Side-chain preferences of a minibinder against an Aeromonas DUF2591 domain-containing protein

A loop phenylalanine, flanked by aspartates, is the most distinctive residue of the site studied here on the DUF2591 domain-containing protein from Aeromonas. A 63-residue minibinder faces this loop with two helices. All structures and outcomes are computed, with each variant judged by how its predicted interface scores rather than by experiment.

Target sequence: MMANTILVKTAELSGNALDWAVAKAAGLTEKDNGLRYDQLGRPTVAGEFAVSYQPSKNWGQCGSLIEKHNVWIGAPSKERPYWSAAIDFDDDESEAESPMVAVCRALVVKVFGDEVHVPAQLVGGAA

Starting binder sequence: SISPEKRKEFREKALKALKLIINHPDPEKAKRIAKRLLFVLNDDEVPEDKKLYVEALKKIVAQ

Computed backbone of the complex, before any changes:
Amino acid sequence: MMANTILVKTAELSGNALDWAVAKAAGLTEKDNGLRYDQLGRPTVAGEFAVSYQPSKNWGQCGSLIEKHNVWIGAPSKERPYWSAAIDFDDDESEAESPMVAVCRALVVKVFGDEVHVPAQLVGGAA
Amino acid sequence: SISPEKRKEFREKALKALKLIINHPDPEKAKRIAKRLLFVLNDDEVPEDKKLYVEALKKIVAQ
């Protein structure tokens, strides 16, 4: 509520901004997941120890989302030269150059729609 | 392997989605979603009152 945020198209989210949005969309909490944020707003989660939450780059974290949300993944083809992802039987399909990014965008679309407010410091910086 | 409970939940979601796709304005997207629905549902899992929707999906996929 006090953080500076900007409105970003979900289809353009990547990197730290996307990982932040996924943490919100997945409903991670301090109580259930040990969710914390560093000084830049980057999420971490904990079991026995804290690790960065980067589902757009971490297959284990992305895989948990795929299983939980029944994600359909389409490999690139001549007609659709990008990875695609869709949740359950929804008609919203997200696209990306990376399958993990496509999955993450699909979850953010489902929960927040085509646009989301993200902390400004997470957008456009070095990844 | 998927648990029986999760498989049942997924099939129930598929049954709820049947009507949505029949009138979808994008035919290529409708075809992709129809294929997903038909992949999840066996013929014996479709209630009698929804069989016409499944037949419509088969037509969408065939075109």
């Amino acid at each position: 509520m006090m953080a500076n945020t900007i409105l970003v198209k979900t289809a353009e989210l990547s990197g730290n901004a996307l990982d932040w949005a996924v943490a919100k969309a997945a409903g991670l909490t301090e109580k259930d997941n040990g969710l914390r944020y560093d000084q830049l707003g980057r999420p971490t989660v904990a079991g026995e120890f804290a690790v960065s939450y980067q589902p757009s780059k971490n297959w284990g974290q992305c895989g948990s989302l795929i299983e939980k949300h029944n994600v359909w993944i389409g490999a690139p083809s001549k007609e659709r030269p990008y990875w695609s992802a869709a949740i359950d039987f929804d008609d919203d399909e997200s696209e990306a150059e990376s399958p993990m990014v496509a999955v993450c965008r699909a979850l953010v679309v489902k929960v927040f729609g085509d646009e989301v407010h993200v902390p400004a410091q997470l957008v456009g910086g070095a990844a | 392997s998927i648990s029986p409970e999760k498989r049942k939940e997924f099939r129930e979601k598929a049954l709820k989605a049947l009507k949505l796709i029949i009138n979808h304005p994008d035919p290529e997207k409708a075809k992709r979603i129809a294929k997903r629905l038909l992949f999840v549902l066996n013929d014996d899992e479709v209630p009698e009152d929804k069989k016409l929707y499944v037949e419509a999906l088969k037509k969408i996929v065939a075109q």

In the starting model, both helices meet target Phe89, with target Trp72 on a nearby strand. The target's Asp88, Asp91 and Glu93 form an acidic border. Each round mutates the baseline, the best design so far, and a mutation is carried forward only if the variant scores above it.

In round 1, Arg36Glu scores far below the baseline. Binder Arg36, on helix 2, lies against target Trp72 and Phe89 and forms a salt bridge with Glu93. The variant cannot be placed reliably, probably because glutamate turns that attraction into repulsion and offers less surface to the rings.

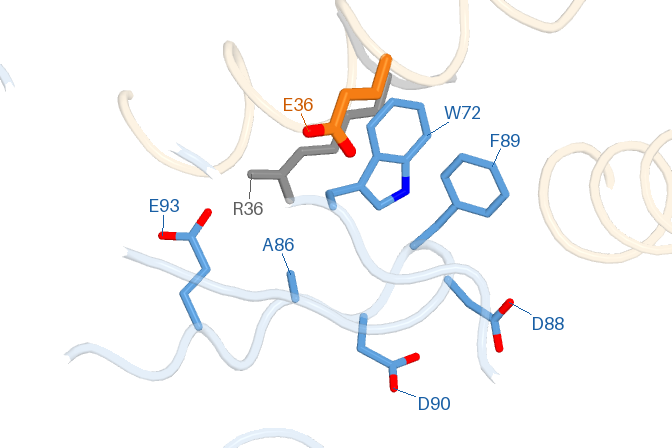
Arg36Glu is overlaid on the baseline pose, with the old side chain gray, the new one orange, and target residues including Trp72, Phe89 and Glu93 blue. Each close-up shows one of several predicted models, with close polar atoms joined by dashes; the discussion ignores those that don't recur across predictions.

Leu37Phe, in round 2, also scores far below the baseline. Binder Leu37 contacts target Phe89 from helix 2, and with phenylalanine there the predicted complex becomes uncertain. Two aromatic rings can pair favorably, but the space here appears too small for another ring.

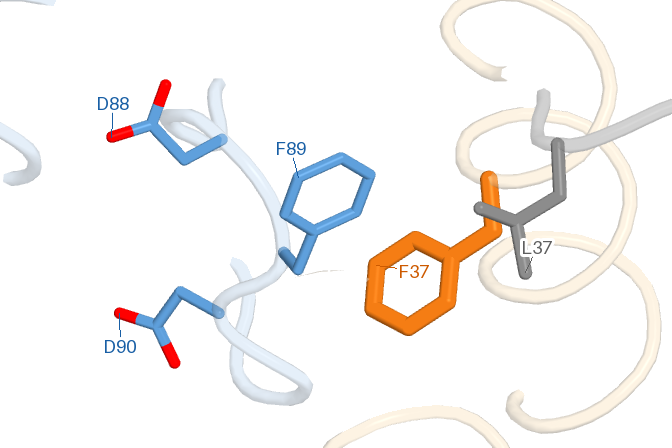
Leu37Phe is shown with target Asp88, Phe89 and Asp90.

Round 3 tests Arg32His, which scores far below the baseline. On helix 2, binder Arg32 forms a salt bridge with target Glu93 while resting against the like-charged target Arg80. Histidine is shorter and mostly neutral, so loss of the bridge may explain why no dependable arrangement emerges.

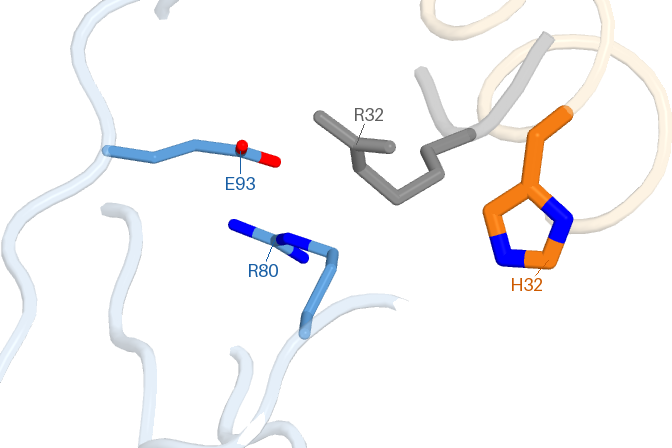
Arg32His is overlaid on the baseline pose beside target Arg80 and Glu93.

In round 4, Ala14Gly scores below the baseline. The methyl group of binder Ala14, on helix 1, touches target Phe89. Glycine removes that group and tends to destabilize helices, and either effect could account for the variant's uncertain placement.

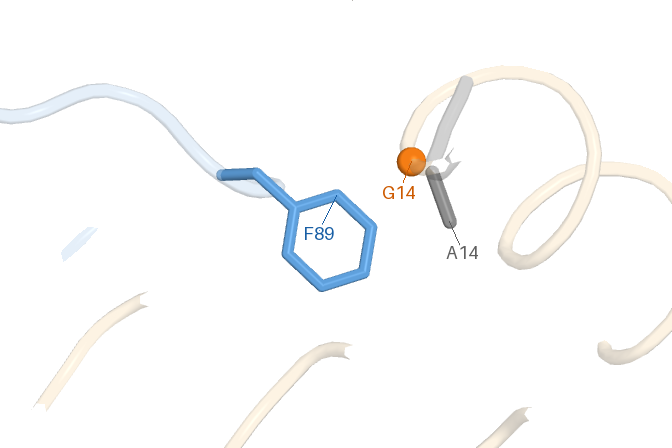
Ala14Gly is shown next to target Phe89.

Phe10Ile scores above the baseline in round 5 and is carried forward. Binder Phe10, on helix 1, contacts target Asn70, Trp72 and Phe89, whereas isoleucine keeps Asn70 and Phe89 and gives up Trp72. A smaller hydrophobic side chain may fit more comfortably, although the contacts alone do not explain the gain.

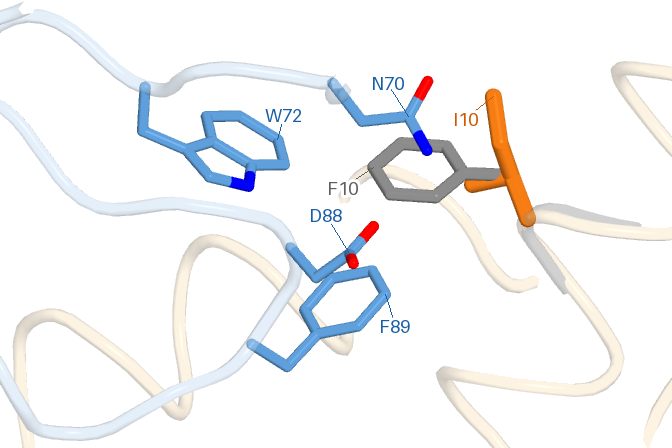
Phe10Ile is shown among target Asn70, Trp72, Asp88 and Phe89.

Round 6 repeats Ala14Gly, now alongside Ile10, and the variant scores far below the baseline. Alanine still meets target Phe89 in this background, and without it the binder's position is again unresolved. The preference for alanine thus holds with either residue at binder position 10.

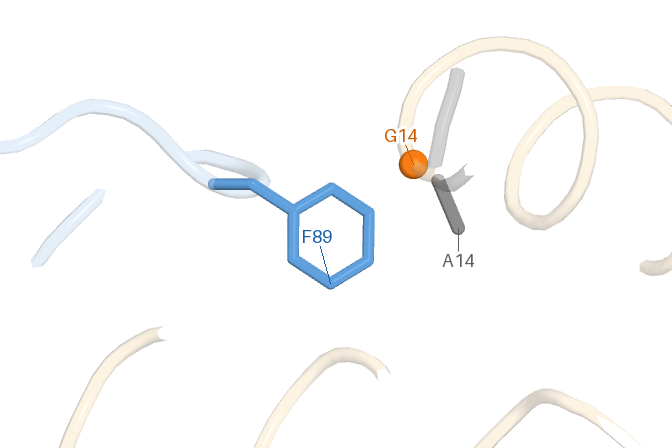
Ala14Gly is drawn with target Phe89.

In round 7, Lys6Glu scores below the baseline. Binder Lys6, early in helix 1, donates a hydrogen bond to the backbone of target Lys68 in this baseline, while glutamate makes no consistent contact. A carboxylate cannot donate that bond and may also be repelled by target Glu67.

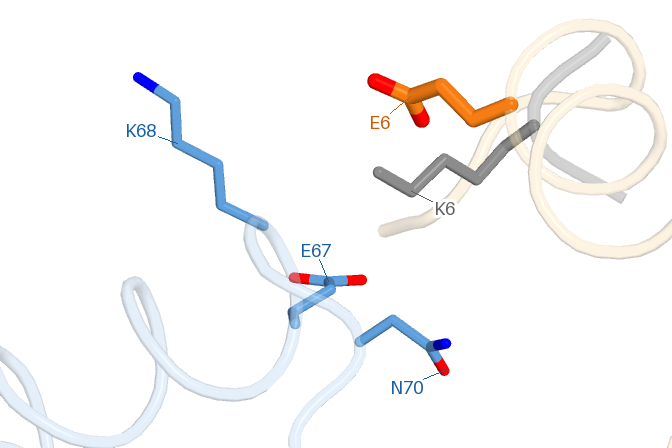
Lys6Glu is shown with target Glu67, Lys68 and Asn70.

Lys13Gln, the mutation of round 8, scores far below the baseline. From helix 1, binder Lys13 runs along target Asp88 and Phe89 and pairs its charge with Asp88. Neutral glutamine leaves the docking in doubt, which suggests that polarity alone cannot replace the salt bridge.

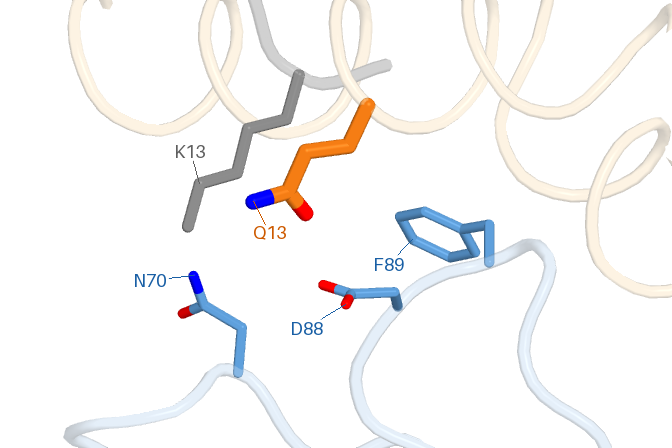
Lys13Gln is shown with target Asn70, Asp88 and Phe89.

In round 9, Arg32Asp scores far below the baseline. Aspartate might be expected to suit target Arg80, but it removes the arginine's salt bridge and puts negative charge near target Glu93. As with histidine, no reliable complex results, so reaching Glu93 seems to matter more than relieving repulsion from Arg80.

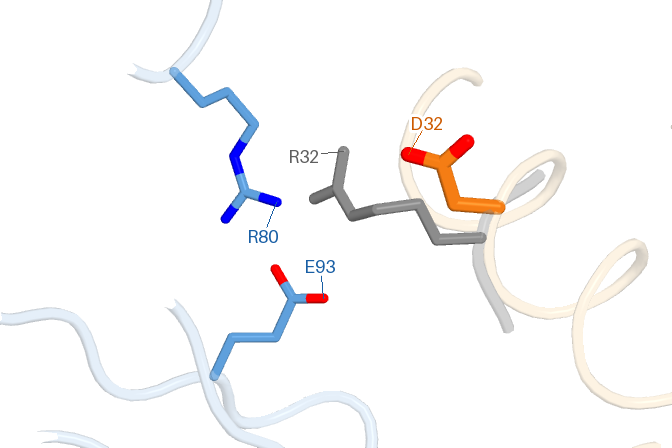
Arg32Asp is overlaid on the baseline pose near target Arg80 and Glu93.

Round 10 introduces Ala17Phe, which scores far below the baseline. Binder Ala17, on helix 1, only grazes target Phe89, and the variant has no well-defined position on the target. Light contact need not mean spare room, and the added ring probably crowds the loop or the binder's own helices.

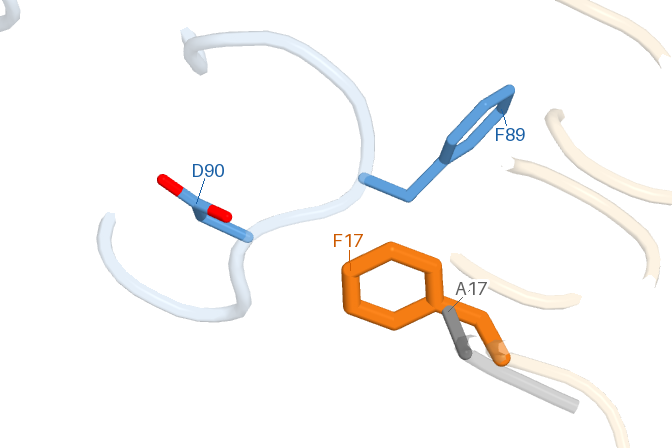
Ala17Phe is shown beside target Phe89 and Asp90.

In round 11, Leu20Arg scores far above the baseline and is retained. Binder Leu20, on helix 1, hardly reaches target Phe89, whereas arginine hydrogen-bonds to the Phe89 backbone and forms a salt bridge with target Asp91. The gain likely comes from matching a long, positive hydrogen-bond donor to this acidic loop.

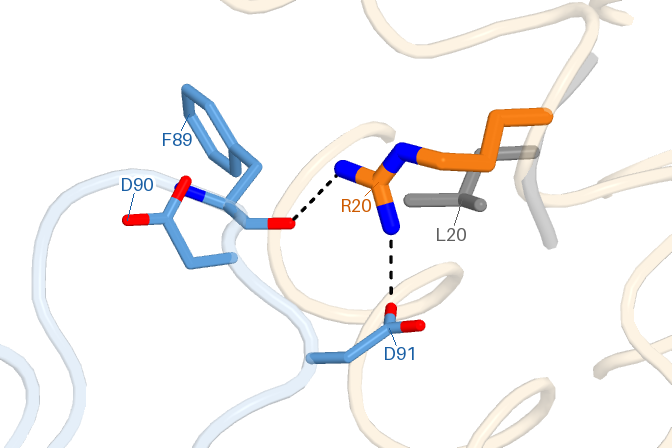
Leu20Arg is shown with target Phe89, Asp90 and Asp91.

Val40Ile scores far below the baseline in round 12. Binder Val40, on helix 2, sits against both Trp72 and Phe89 of the target. One added carbon is enough to make the predicted arrangement unreliable, pointing to a tight fit against the two rings.

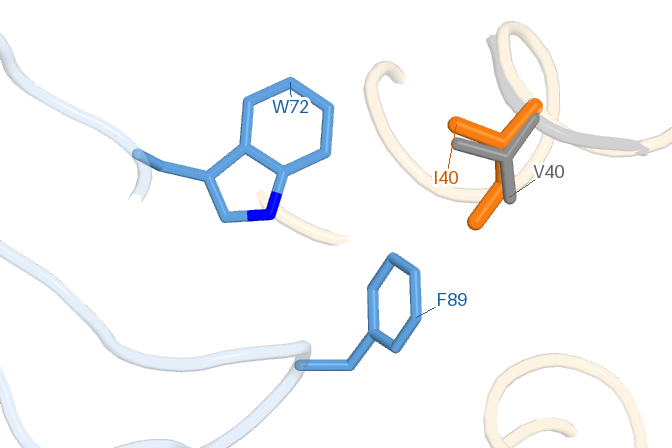
Val40Ile is overlaid on the baseline pose with target Trp72 and Phe89.

In round 13, Leu37Val scores about level with the baseline, so leucine stays. Valine preserves the contact with target Phe89. Elsewhere, binder Arg20 gains packing against target Asp91, while binder His24 loses its hydrogen bond to that residue. Position 37 apparently tolerates a smaller aliphatic group much better than a ring.

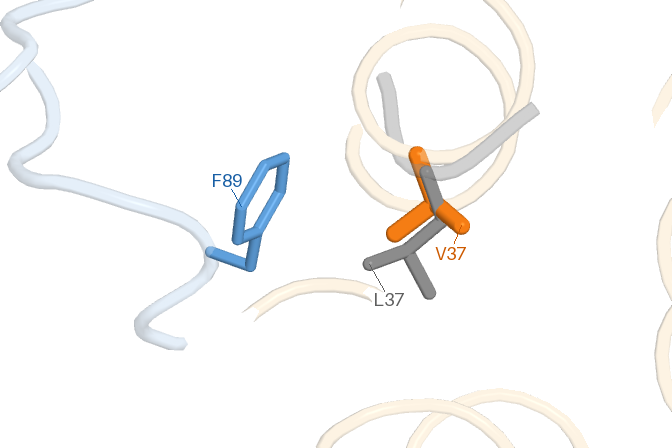
Leu37Val is shown next to target Phe89.

Round 14 tests Phe39Ser, which scores above the baseline and joins Ile10 and Arg20 in it. Binder Phe39, on helix 2, leans on target Trp72, which serine scarcely brushes. No new contact explains the improvement, though removing bulk may let the helix settle better beside the tryptophan.

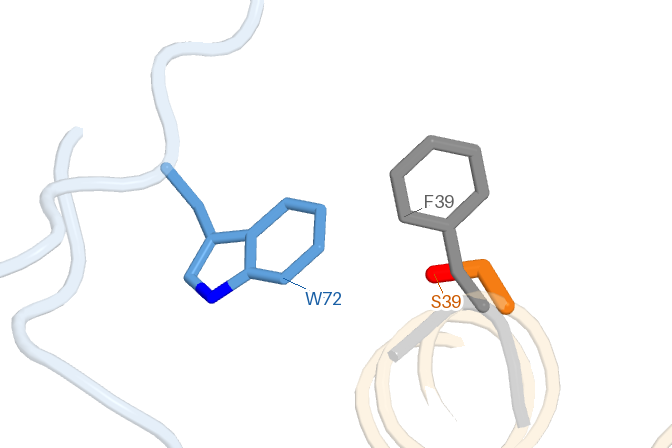
Phe39Ser is shown beside target Trp72.

In round 15, His24Asp scores far below the baseline. Binder His24, in the loop between helices 1 and 2, hydrogen-bonds to target Asp91. The variant cannot be positioned with confidence, plausibly because it sets one carboxylate against another.

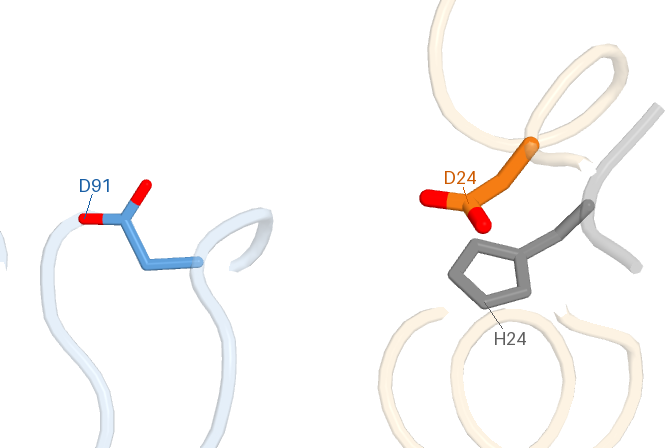
His24Asp is shown with target Asp91.

Ile10Leu scores roughly even with the baseline in round 16 and is not kept. Leucine retains isoleucine's contact with target Asn70 but loses the one with Phe89, and binder Glu9 comes close to the like-charged target Asp88. Despite these shifts, either aliphatic side chain seems acceptable here.

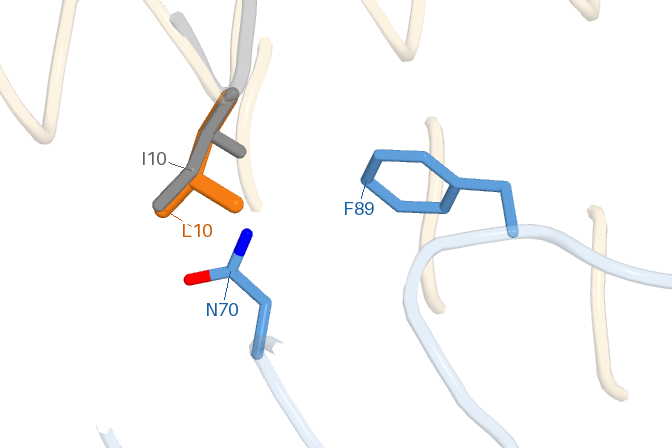
Ile10Leu is shown with target Asn70 and Phe89.

Round 17 applies Leu37Phe to the current baseline, and the variant scores far below it. Leucine's contact with target Phe89 again gives way to an uncertain complex. Removing the binder's rings at positions 10 and 39 does not appear to make room for one at 37.

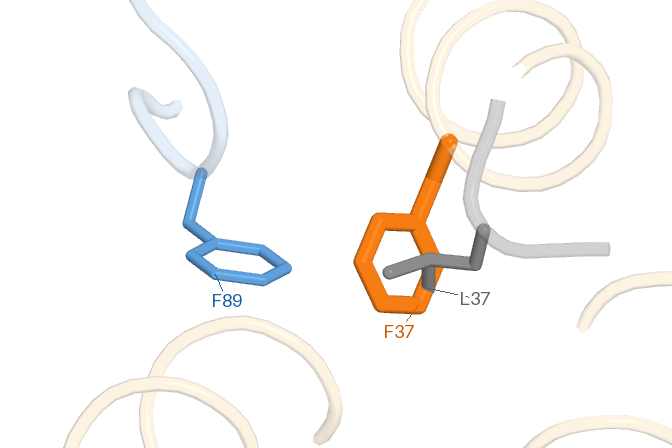
Leu37Phe is drawn beside target Phe89.

In round 18, Lys6Tyr scores below the baseline. Binder Lys6 here hydrogen-bonds to target Asn70 and to the backbone of target Glu67. Tyrosine keeps only the backbone bond, and a new contact between binder Ile33 and target Phe89 does not compensate. Losing the Asn70 bond, the positive charge or both may be responsible.

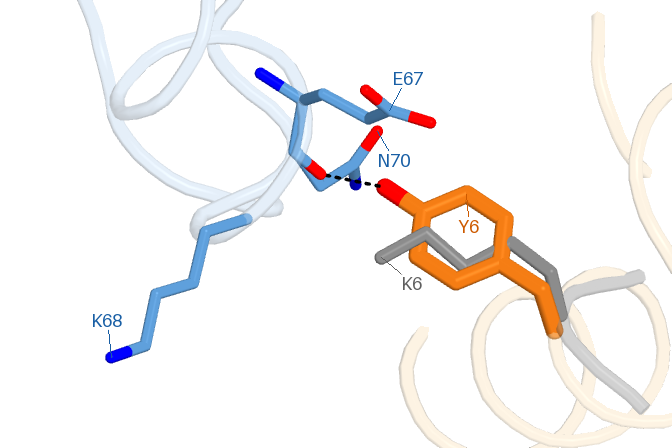
Lys6Tyr is shown with target Glu67, Lys68 and Asn70.

The best design overall is that of round 14, carrying Phe10Ile, Leu20Arg and Phe39Ser. It scores far above the starting design, and its interface is predicted with confidence.

Final binder sequence: SISPEKRKEIREKALKALKRIINHPDPEKAKRIAKRLLSVLNDDEVPEDKKLYVEALKKIVAQ

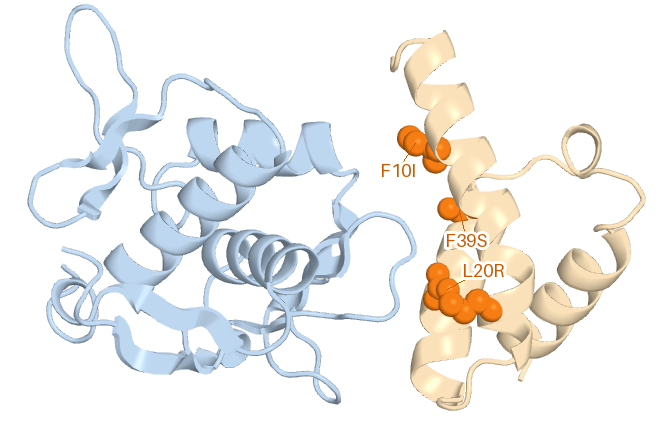
The final complex is shown with the target pale blue, the binder pale orange, and binder Ile10, Arg20 and Ser39 as orange spheres.

The predictions favor a binder that surrounds target Phe89 with compact aliphatic side chains: isoleucine or leucine at position 10, alanine at 14 and 17, leucine or valine at 37, and valine at 40. Beside target Trp72, serine is preferred to phenylalanine at binder position 39. Around this center they favor long, positive side chains, with binder Lys13 meeting target Asp88, Arg20 meeting Asp91, and Arg32 and Arg36 meeting Glu93. Binder His24 adds a hydrogen bond to target Asp91, and binder Lys6 bonds to target Asn70 and the Glu67 backbone.

The same predictions disfavor acidic residues at binder positions 6, 24, 32 and 36, as well as the neutral replacements tried at 6, 13 and 32. Near target Phe89, size appears to matter in both directions, so glycine at 14, phenylalanine at 17 or 37, and isoleucine at 40 are best avoided.